# Substitutions in a minibinder against UPF0301 protein ENP16_04110

The target was UPF0301 protein ENP16_04110, from Actinomycetota.

Target sequence: MGDDGGVESLRGKLLVAGPGLEDPNFRRTVVLVGAHDEEGALGVVLNRPTDLPVADVAPPLAALAGEGARVYVGGPVRPTELVLLAELEEPARPDVPVLGGIGFLTGEVDPDVARSVRRARIFAGYAGWGPGQLEAELGGSSWIVERARPEDVFADRAEALWSAVLRRKGGRYVLLSTMPPDPSMN

Starting binder sequence: MLKEKLERLAELMEKFYIEFLGENENTKKSFEKIRKYIENGDYEEAFEKLERAYKIFVEPANKYTVSDEERRKLYKEIKKIMEEIRR

The predicted pose of the binder on its target:
Amino acid sequence: MGDDGGVESLRGKLLVAGPGLEDPNFRRTVVLVGAHDEEGALGVVLNRPTDLPVADVAPPLAALAGEGARVYVGGPVRPTELVLLAELEEPARPDVPVLGGIGFLTGEVDPDVARSVRRARIFAGYAGWGPGQLEAELGGSSWIVERARPEDVFADRAEALWSAVLRRKGGRYVLLSTMPPDPSMN
Amino acid sequence: MLKEKLERLAELMEKFYIEFLGENENTKKSFEKIRKYIENGDYEEAFEKLERAYKIFVEPANKYTVSDEERRKLYKEIKKIMEEIRR
């Protein structure tokens, strides 16, 4: 009902790749939307971890991400640029709020803010949409929208996230959630 | 003058979008439309779209990644012109 010809913000929602989305950058992904309106959108893919330790590419951020943390691929845009997503304890606020105390941190992280970080994840690259672009993609079958939970954002089992979100959404998506990651595996 | 400020603002915001997203057809189309508003003297409509883009996209995008000196320079100039128009 809030879609009265304007754009309802999807900030803090998940975009779950539909079965027809074949773009290798997004097939079987779960994207957290960080900002969105008719003038554009930005987000990060949550479920594409790499073997690259944060300590190797961004030593100052390693302490925030935790011992042994790996870099995630956040999307195809600017693939060497780092994005820091963190959950902060009150009263600290992220620079770009997304969901509860979760949001993006920019620049050099203030020591007081760093002490408030409960958990964090480092992404290389991000997803981005120009004006009207995400709305057009939502009008097709590319994306399934669902509420994000903090557990989704910092999920440890990346390969299970796509299915878990669809199963939670329910209805016709429960059957979809059973699709194998590679349909050619049989 | 207002027209020139709006033209400069549109130019800088499009540059910011391209820097952040790369080349993007939706970005190109949107800014062509904004420049058409300015060309036709529809300054209120043009500024309304630019102000919305600033608040919702440009501000979060400037704060989105760990660092980017060029993006920060663009942001500062955009912010300056936005404030001048609002006066």

All structures and binding outcomes reported here were predicted by computer rather than measured.

## 1. F57L and P60L

Two residues in binder helix 3 became leucine: F57, which lay against target G40 and L42, and P60, which touched target V96. The variant scored far below the starting design and was discarded. It could not be placed reliably on the target. Losing the aromatic ring or reshaping the helix by removing proline may have been responsible.

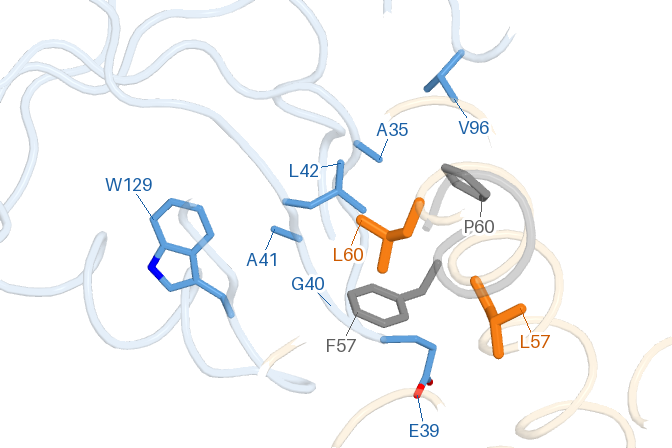
F57L and P60L overlaid on the earlier pose near target G40, L42 and V96, with old side chains gray, new ones orange and target residues blue. Each close-up shows one of several predicted models, with close polar atoms joined by dashes; only those that persist from model to model count as bonds in the text.

## 2. A53H

Binder A53, in helix 3, rested against target E39 and was replaced by histidine. Predicted affinity fell sharply, so alanine stayed. No dependable binding arrangement emerged, suggesting that the space beside target E39 accepted a methyl group but not an imidazole ring.

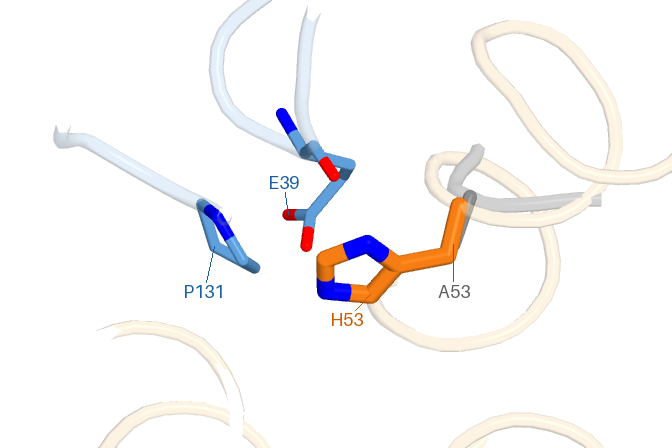
A53H overlaid on the earlier pose, with target E39 and P131.

## 3. L21F and R52K

L21F enlarged a helix 1 residue touching target G128, while R52K altered a helix 3 residue salt-bridged to target D37 and E38. The pair ranked far lower than the running best and was dropped. Its placement was uncertain, and either the bulkier ring or the loss of arginine's branched charged group could have contributed.

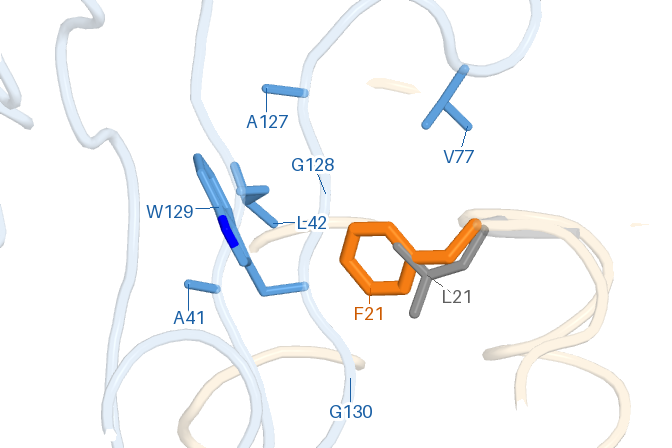
L21F overlaid on the earlier pose near target A41, V77 and G128.

## 4. K49R and S67N

Binder K49 in helix 3 formed a salt bridge with target E39, and binder loop residue S67 grazed target E81. Changing them to arginine and asparagine was predicted to weaken binding greatly, and neither was kept. No reliable complex was available to explain this, although preserving the positive charge was evidently not enough in this pairing.

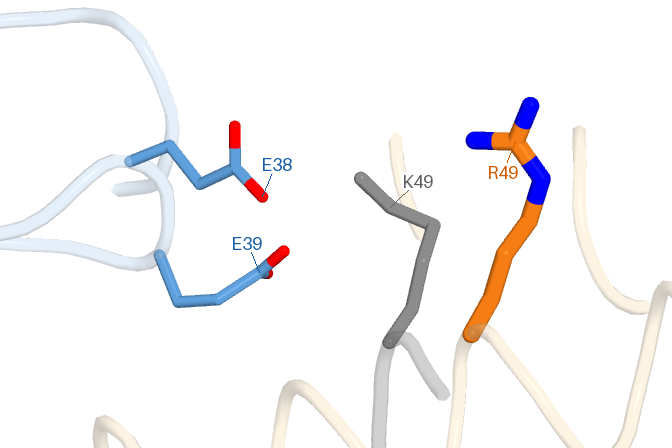
K49R beside target E38 and E39.

## 5. K49N

The same lysine, still paired with target E39, was changed alone to asparagine. This variant scored far below the running best, which remained the starting design. Its position on the target was unresolved. A short neutral amide cannot form the salt bridge, and together with step 4 the result suggested that both the charge and the shape of lysine mattered.

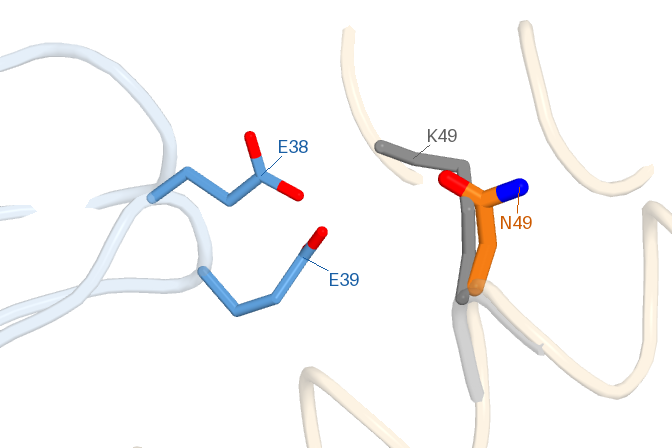
K49N overlaid on the earlier pose, with target E38 and E39.

## 6. N26Y

Binder N26, in helix 2, lay against target G130, P131 and Q133 and was replaced by tyrosine. Predicted affinity rose sharply, and the variant became the running best. Y26 kept those contacts and also reached target G132 and A136. The broad ring probably covered more of this junction between loop and helix, where glycines leave the backbone accessible.

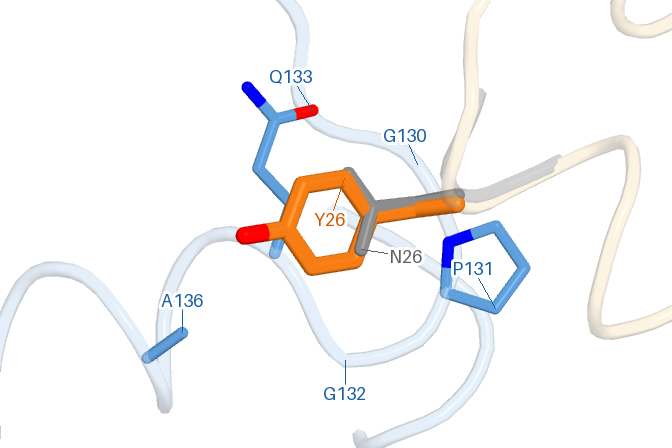
N26Y with target G130, P131, G132, Q133 and A136.

## 7. E19N and Y64M

E19N neutralized a helix 1 residue that made a salt bridge and a backbone hydrogen bond to target R78 but sat near the like charge of target E81. Y64M replaced a helix 3 tyrosine that contacted target L42, G43, V83, F104 and Y126 and hydrogen-bonded to the G43 backbone. The pair ranked far higher, and both were carried forward.

N19 retained the backbone bond, and M64 retained all the partners except target G43. Binder F57 lost target L42, and binder V66 lost target G107. Relief of charge repulsion, a better fit of flexible methionine among hydrophobic side chains, or both could explain the gain.

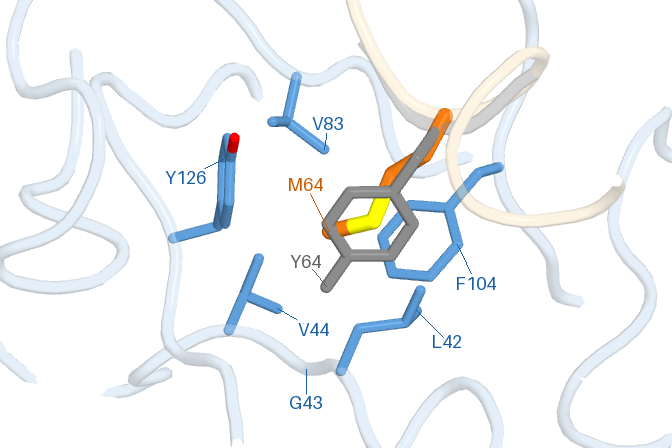
Y64M among target L42, G43, V83, F104 and Y126.

## 8. F20V

Valine replaced binder F20 in helix 1, which touched target L42 and Y126 and bonded to Y126 through its backbone. The variant scored about level with the running best and was not adopted. V20 kept both interactions with target Y126 but lost L42. Binder F57 regained target L42 and binder Y26 picked up target P131, possibly compensating.

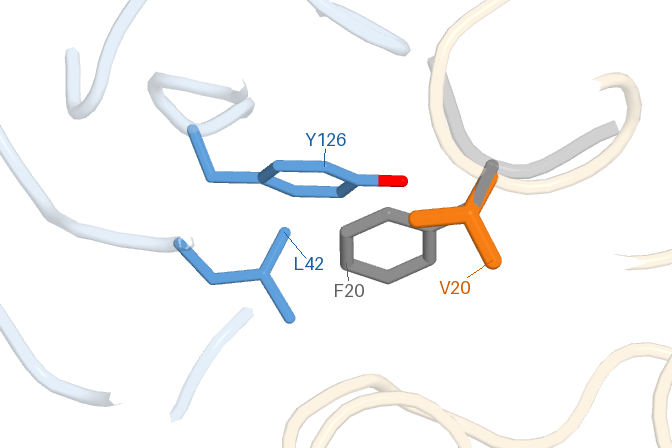
F20V beside target L42 and Y126.

## 9. Y17T and N19Q

In helix 1, Y17T replaced a tyrosine that hydrogen-bonded to the backbone of target E39 and lay against target P131. N19Q lengthened a residue whose backbone bonded to target R78. Predicted affinity fell steeply, and the pair was rejected. Q19 preserved its bond, whereas T17 made no stable contact. The missing tyrosine was the likelier cause, although binder T65 also lost a hydrogen bond to target E81.

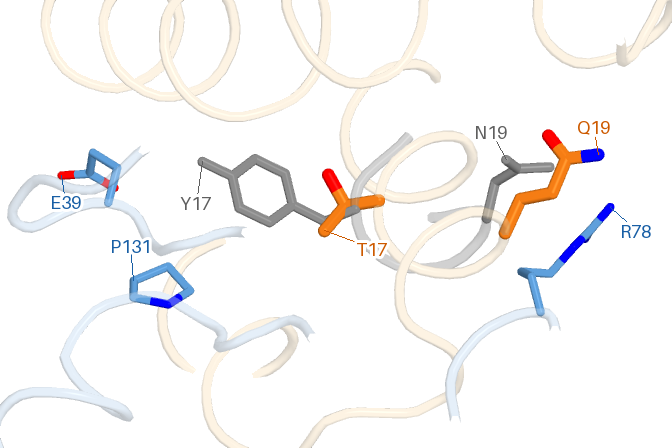
Y17T and N19Q with target E39, R78 and P131.

## 10. Y17S and S30A

Binder Y17, spanning target E39 and P131, became serine, and binder S30 in helix 2, also touching P131, became alanine. The result ranked far lower and was discarded. A30 still met target P131, but S17 had no lasting contact, and the salt bridge from binder K49 to target E39 disappeared. As in step 9, a small hydroxyl side chain apparently lacked tyrosine's reach, though neither step isolated this position.

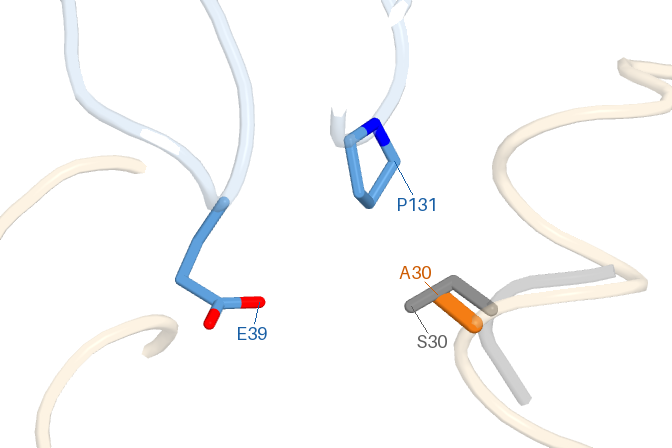
S30A with target E39 and P131.

## 11. E45K and S67G

E45K reversed a charge in binder helix 3, and S67G removed a loop side chain. Neither original residue contacted the target consistently. The variant scored above the running best and replaced it.

K45 made no stable contact, and G67 only brushed target E81. Binder K63 gained a backbone hydrogen bond to target T106, binder D68 no longer sat near the like charge of target E81, and binder V66 lost its hold on target L82. Glycine may have let the loop resettle, or lysine may have suited the acidic target at a distance.

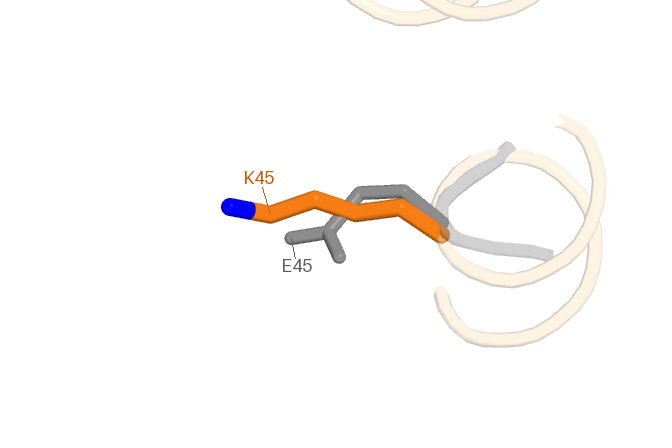
E45K, with no target residue close enough to be drawn.

## 12. V66K

Binder loop residue V66, now only skimming target T106 and G107, was changed to lysine. Predicted affinity was essentially unchanged, and valine stayed. K66 made similarly marginal contact with target G107 and E108, suggesting that this side chain contributed little.

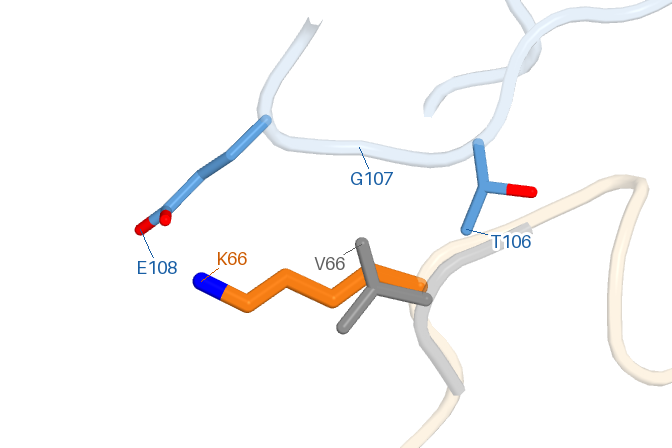
V66K near target T106, G107 and E108.

## 13. R71D

Binder R71, in helix 4, formed a salt bridge with target E81 and a hydrogen bond with target Y126, while lying near positively charged target R78. Replacing it with aspartate was predicted to weaken binding, so arginine was retained. D71 traded those interactions for a salt bridge with target R78. Binder N19 lost a hydrogen bond to R78, and binder F20 lost target L42 and its backbone bond to target Y126. The new bridge and added packing elsewhere apparently did not repay these losses in this sequence.

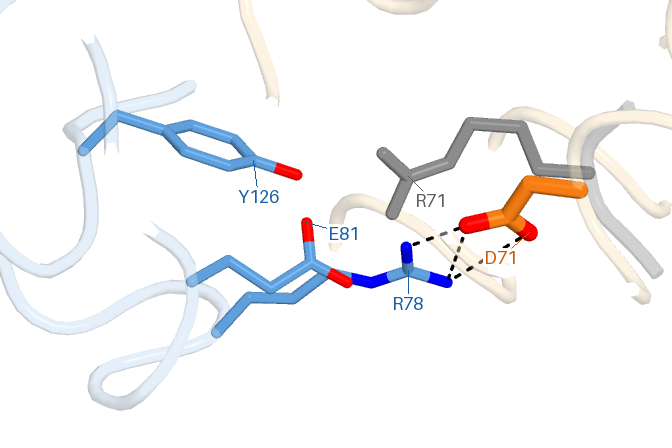
R71D with target R78, E81 and Y126.

## 14. F20V

F20V recurred on the updated running best, where F20 still touched target L42 and Y126. Once more the ranking hardly moved, and phenylalanine was kept. V20 maintained its packing and backbone bond with target Y126, although binder R71 lost its own bond to that residue. Binder F57 again took up target L42, which may have offset the smaller side chain.

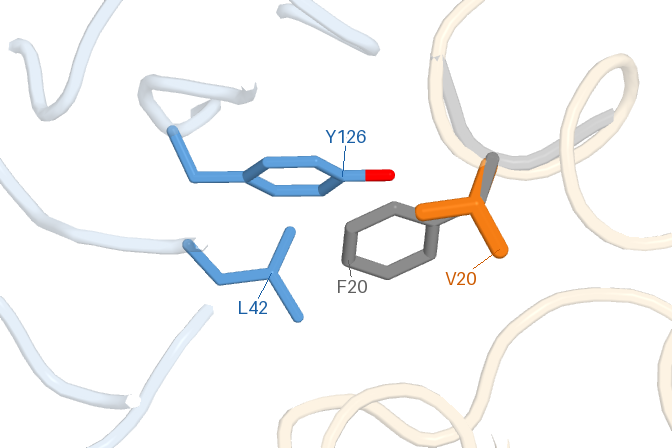
F20V with target L42 and Y126.

## 15. F20V and R71D

This step combined F20V, at the contact with target L42 and Y126, and R71D, at the contact with target E81 and Y126. The pair scored on a par with the running best and was not carried forward. D71 bridged to target R78, V20 touched target Y126 without the backbone bond, and binder I56 gained target A35 and E39. The cost of R71D thus seemed to depend on binder residue 20, but the contacts did not show why.

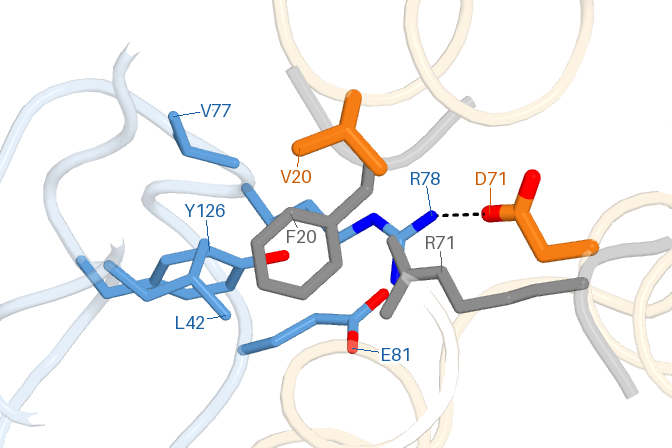
F20V and R71D near target L42, R78, E81 and Y126.

## 16. T27V and K76R

T27V altered a helix 2 residue in faint contact with target G130 and P131, and K76R a helix 4 residue with no consistent target partner. No appreciable change in binding was predicted, and the running best stood. V27 settled against target P131, while R76 remained unengaged. Extra packing on a proline already covered by the binder probably added little.

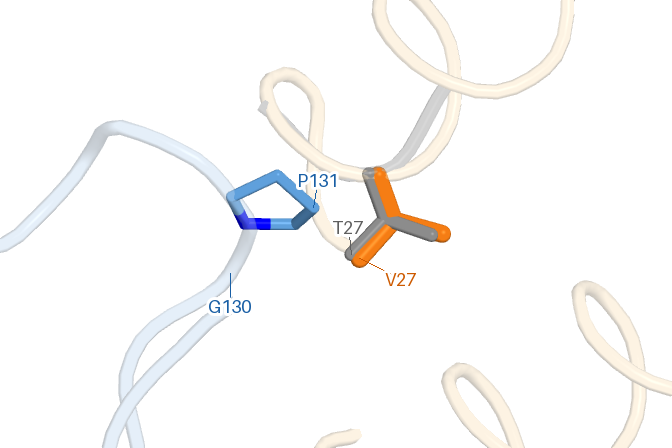
T27V beside target G130 and P131.

## 17. L21F and N62D

Binder L21, against target G128, became phenylalanine, and binder N62 in helix 3, grazing target T106, became aspartate. The variant ranked far lower and was dropped. F21 still touched target G128, D62 had no stable contact, and binder K63 lost target V96 and its backbone bond to target T106. Given step 3, crowding by the ring was plausible, but L21F was never tested alone, and the added negative charge may also have hurt.

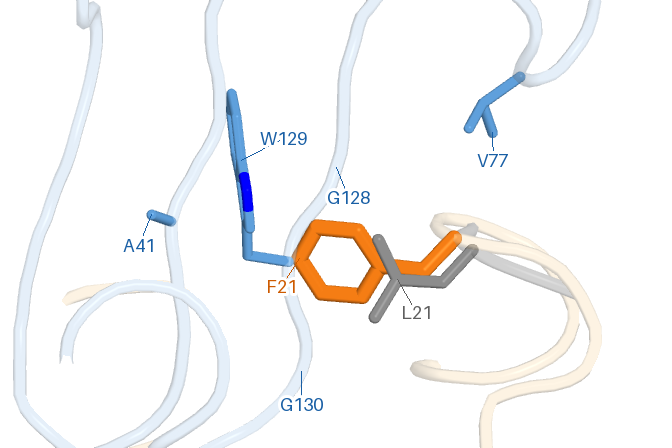
L21F near target A41, V77, G128 and W129.

## 18. N24Q and R52N

N24Q lengthened a binder loop residue hydrogen-bonded to target Q133, and R52N removed the arginine bridging to target D37 and E38. Predicted affinity fell, and neither substitution was kept. Q24 held target Q133 and added a bond to the target G130 backbone. N52 hydrogen-bonded to target D37 and touched E39, while binder K49 gained a salt bridge to target E38. Losing the arginine's charge probably outweighed these gains, although the substitutions were not separated.

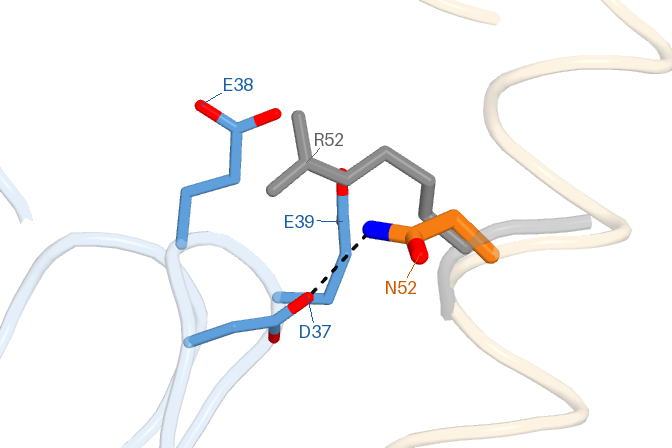
R52N with target D37, E38 and E39.

## Final design and what the predictions favored

The best design came from step 11. It carried E19N, N26Y, E45K, Y64M and S67G and ranked far higher than the start, with a confidently predicted interface.

Final binder sequence: MLKEKLERLAELMEKFYINFLGENEYTKKSFEKIRKYIENGDYEKAFEKLERAYKIFVEPANKMTVGDEERRKLYKEIKKIMEEIRR

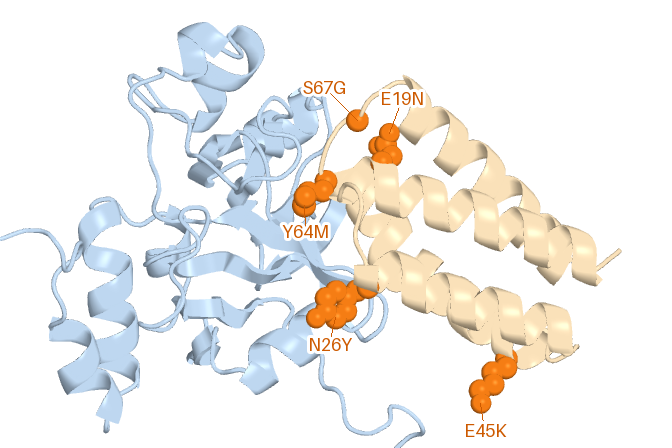
The whole final complex, with the target pale blue, the binder pale orange and side chains differing from the start as orange spheres.

The predictions favored two binder tyrosines around the target's G130 to A136 segment. Y26 covered this surface and gave the only gain traceable to a single substitution, while Y17 reached from target P131 to the backbone of target E39. Opposite the acidic target residues D37 to E39, they favored long positive side chains, lysine at binder position 49 and arginine at 52, beside a small alanine at 53.

The hydrophobic patch of target L42, V83, F104 and Y126 suited binder M64, which arrived together with neutral N19 beside target R78. Nearby, binder position 20 accepted phenylalanine or valine, and binder R71 engaged target E81 and Y126. Binder K45 and G67 helped as a pair despite little direct contact.

On the evidence of single substitutions, the predictions argued against histidine at binder position 53, asparagine at 49, and aspartate at 71 while F20 was present. Less directly, paired substitutions argued against shortening binder Y17, enlarging L21, replacing R52, or changing F57 and P60 together to leucine.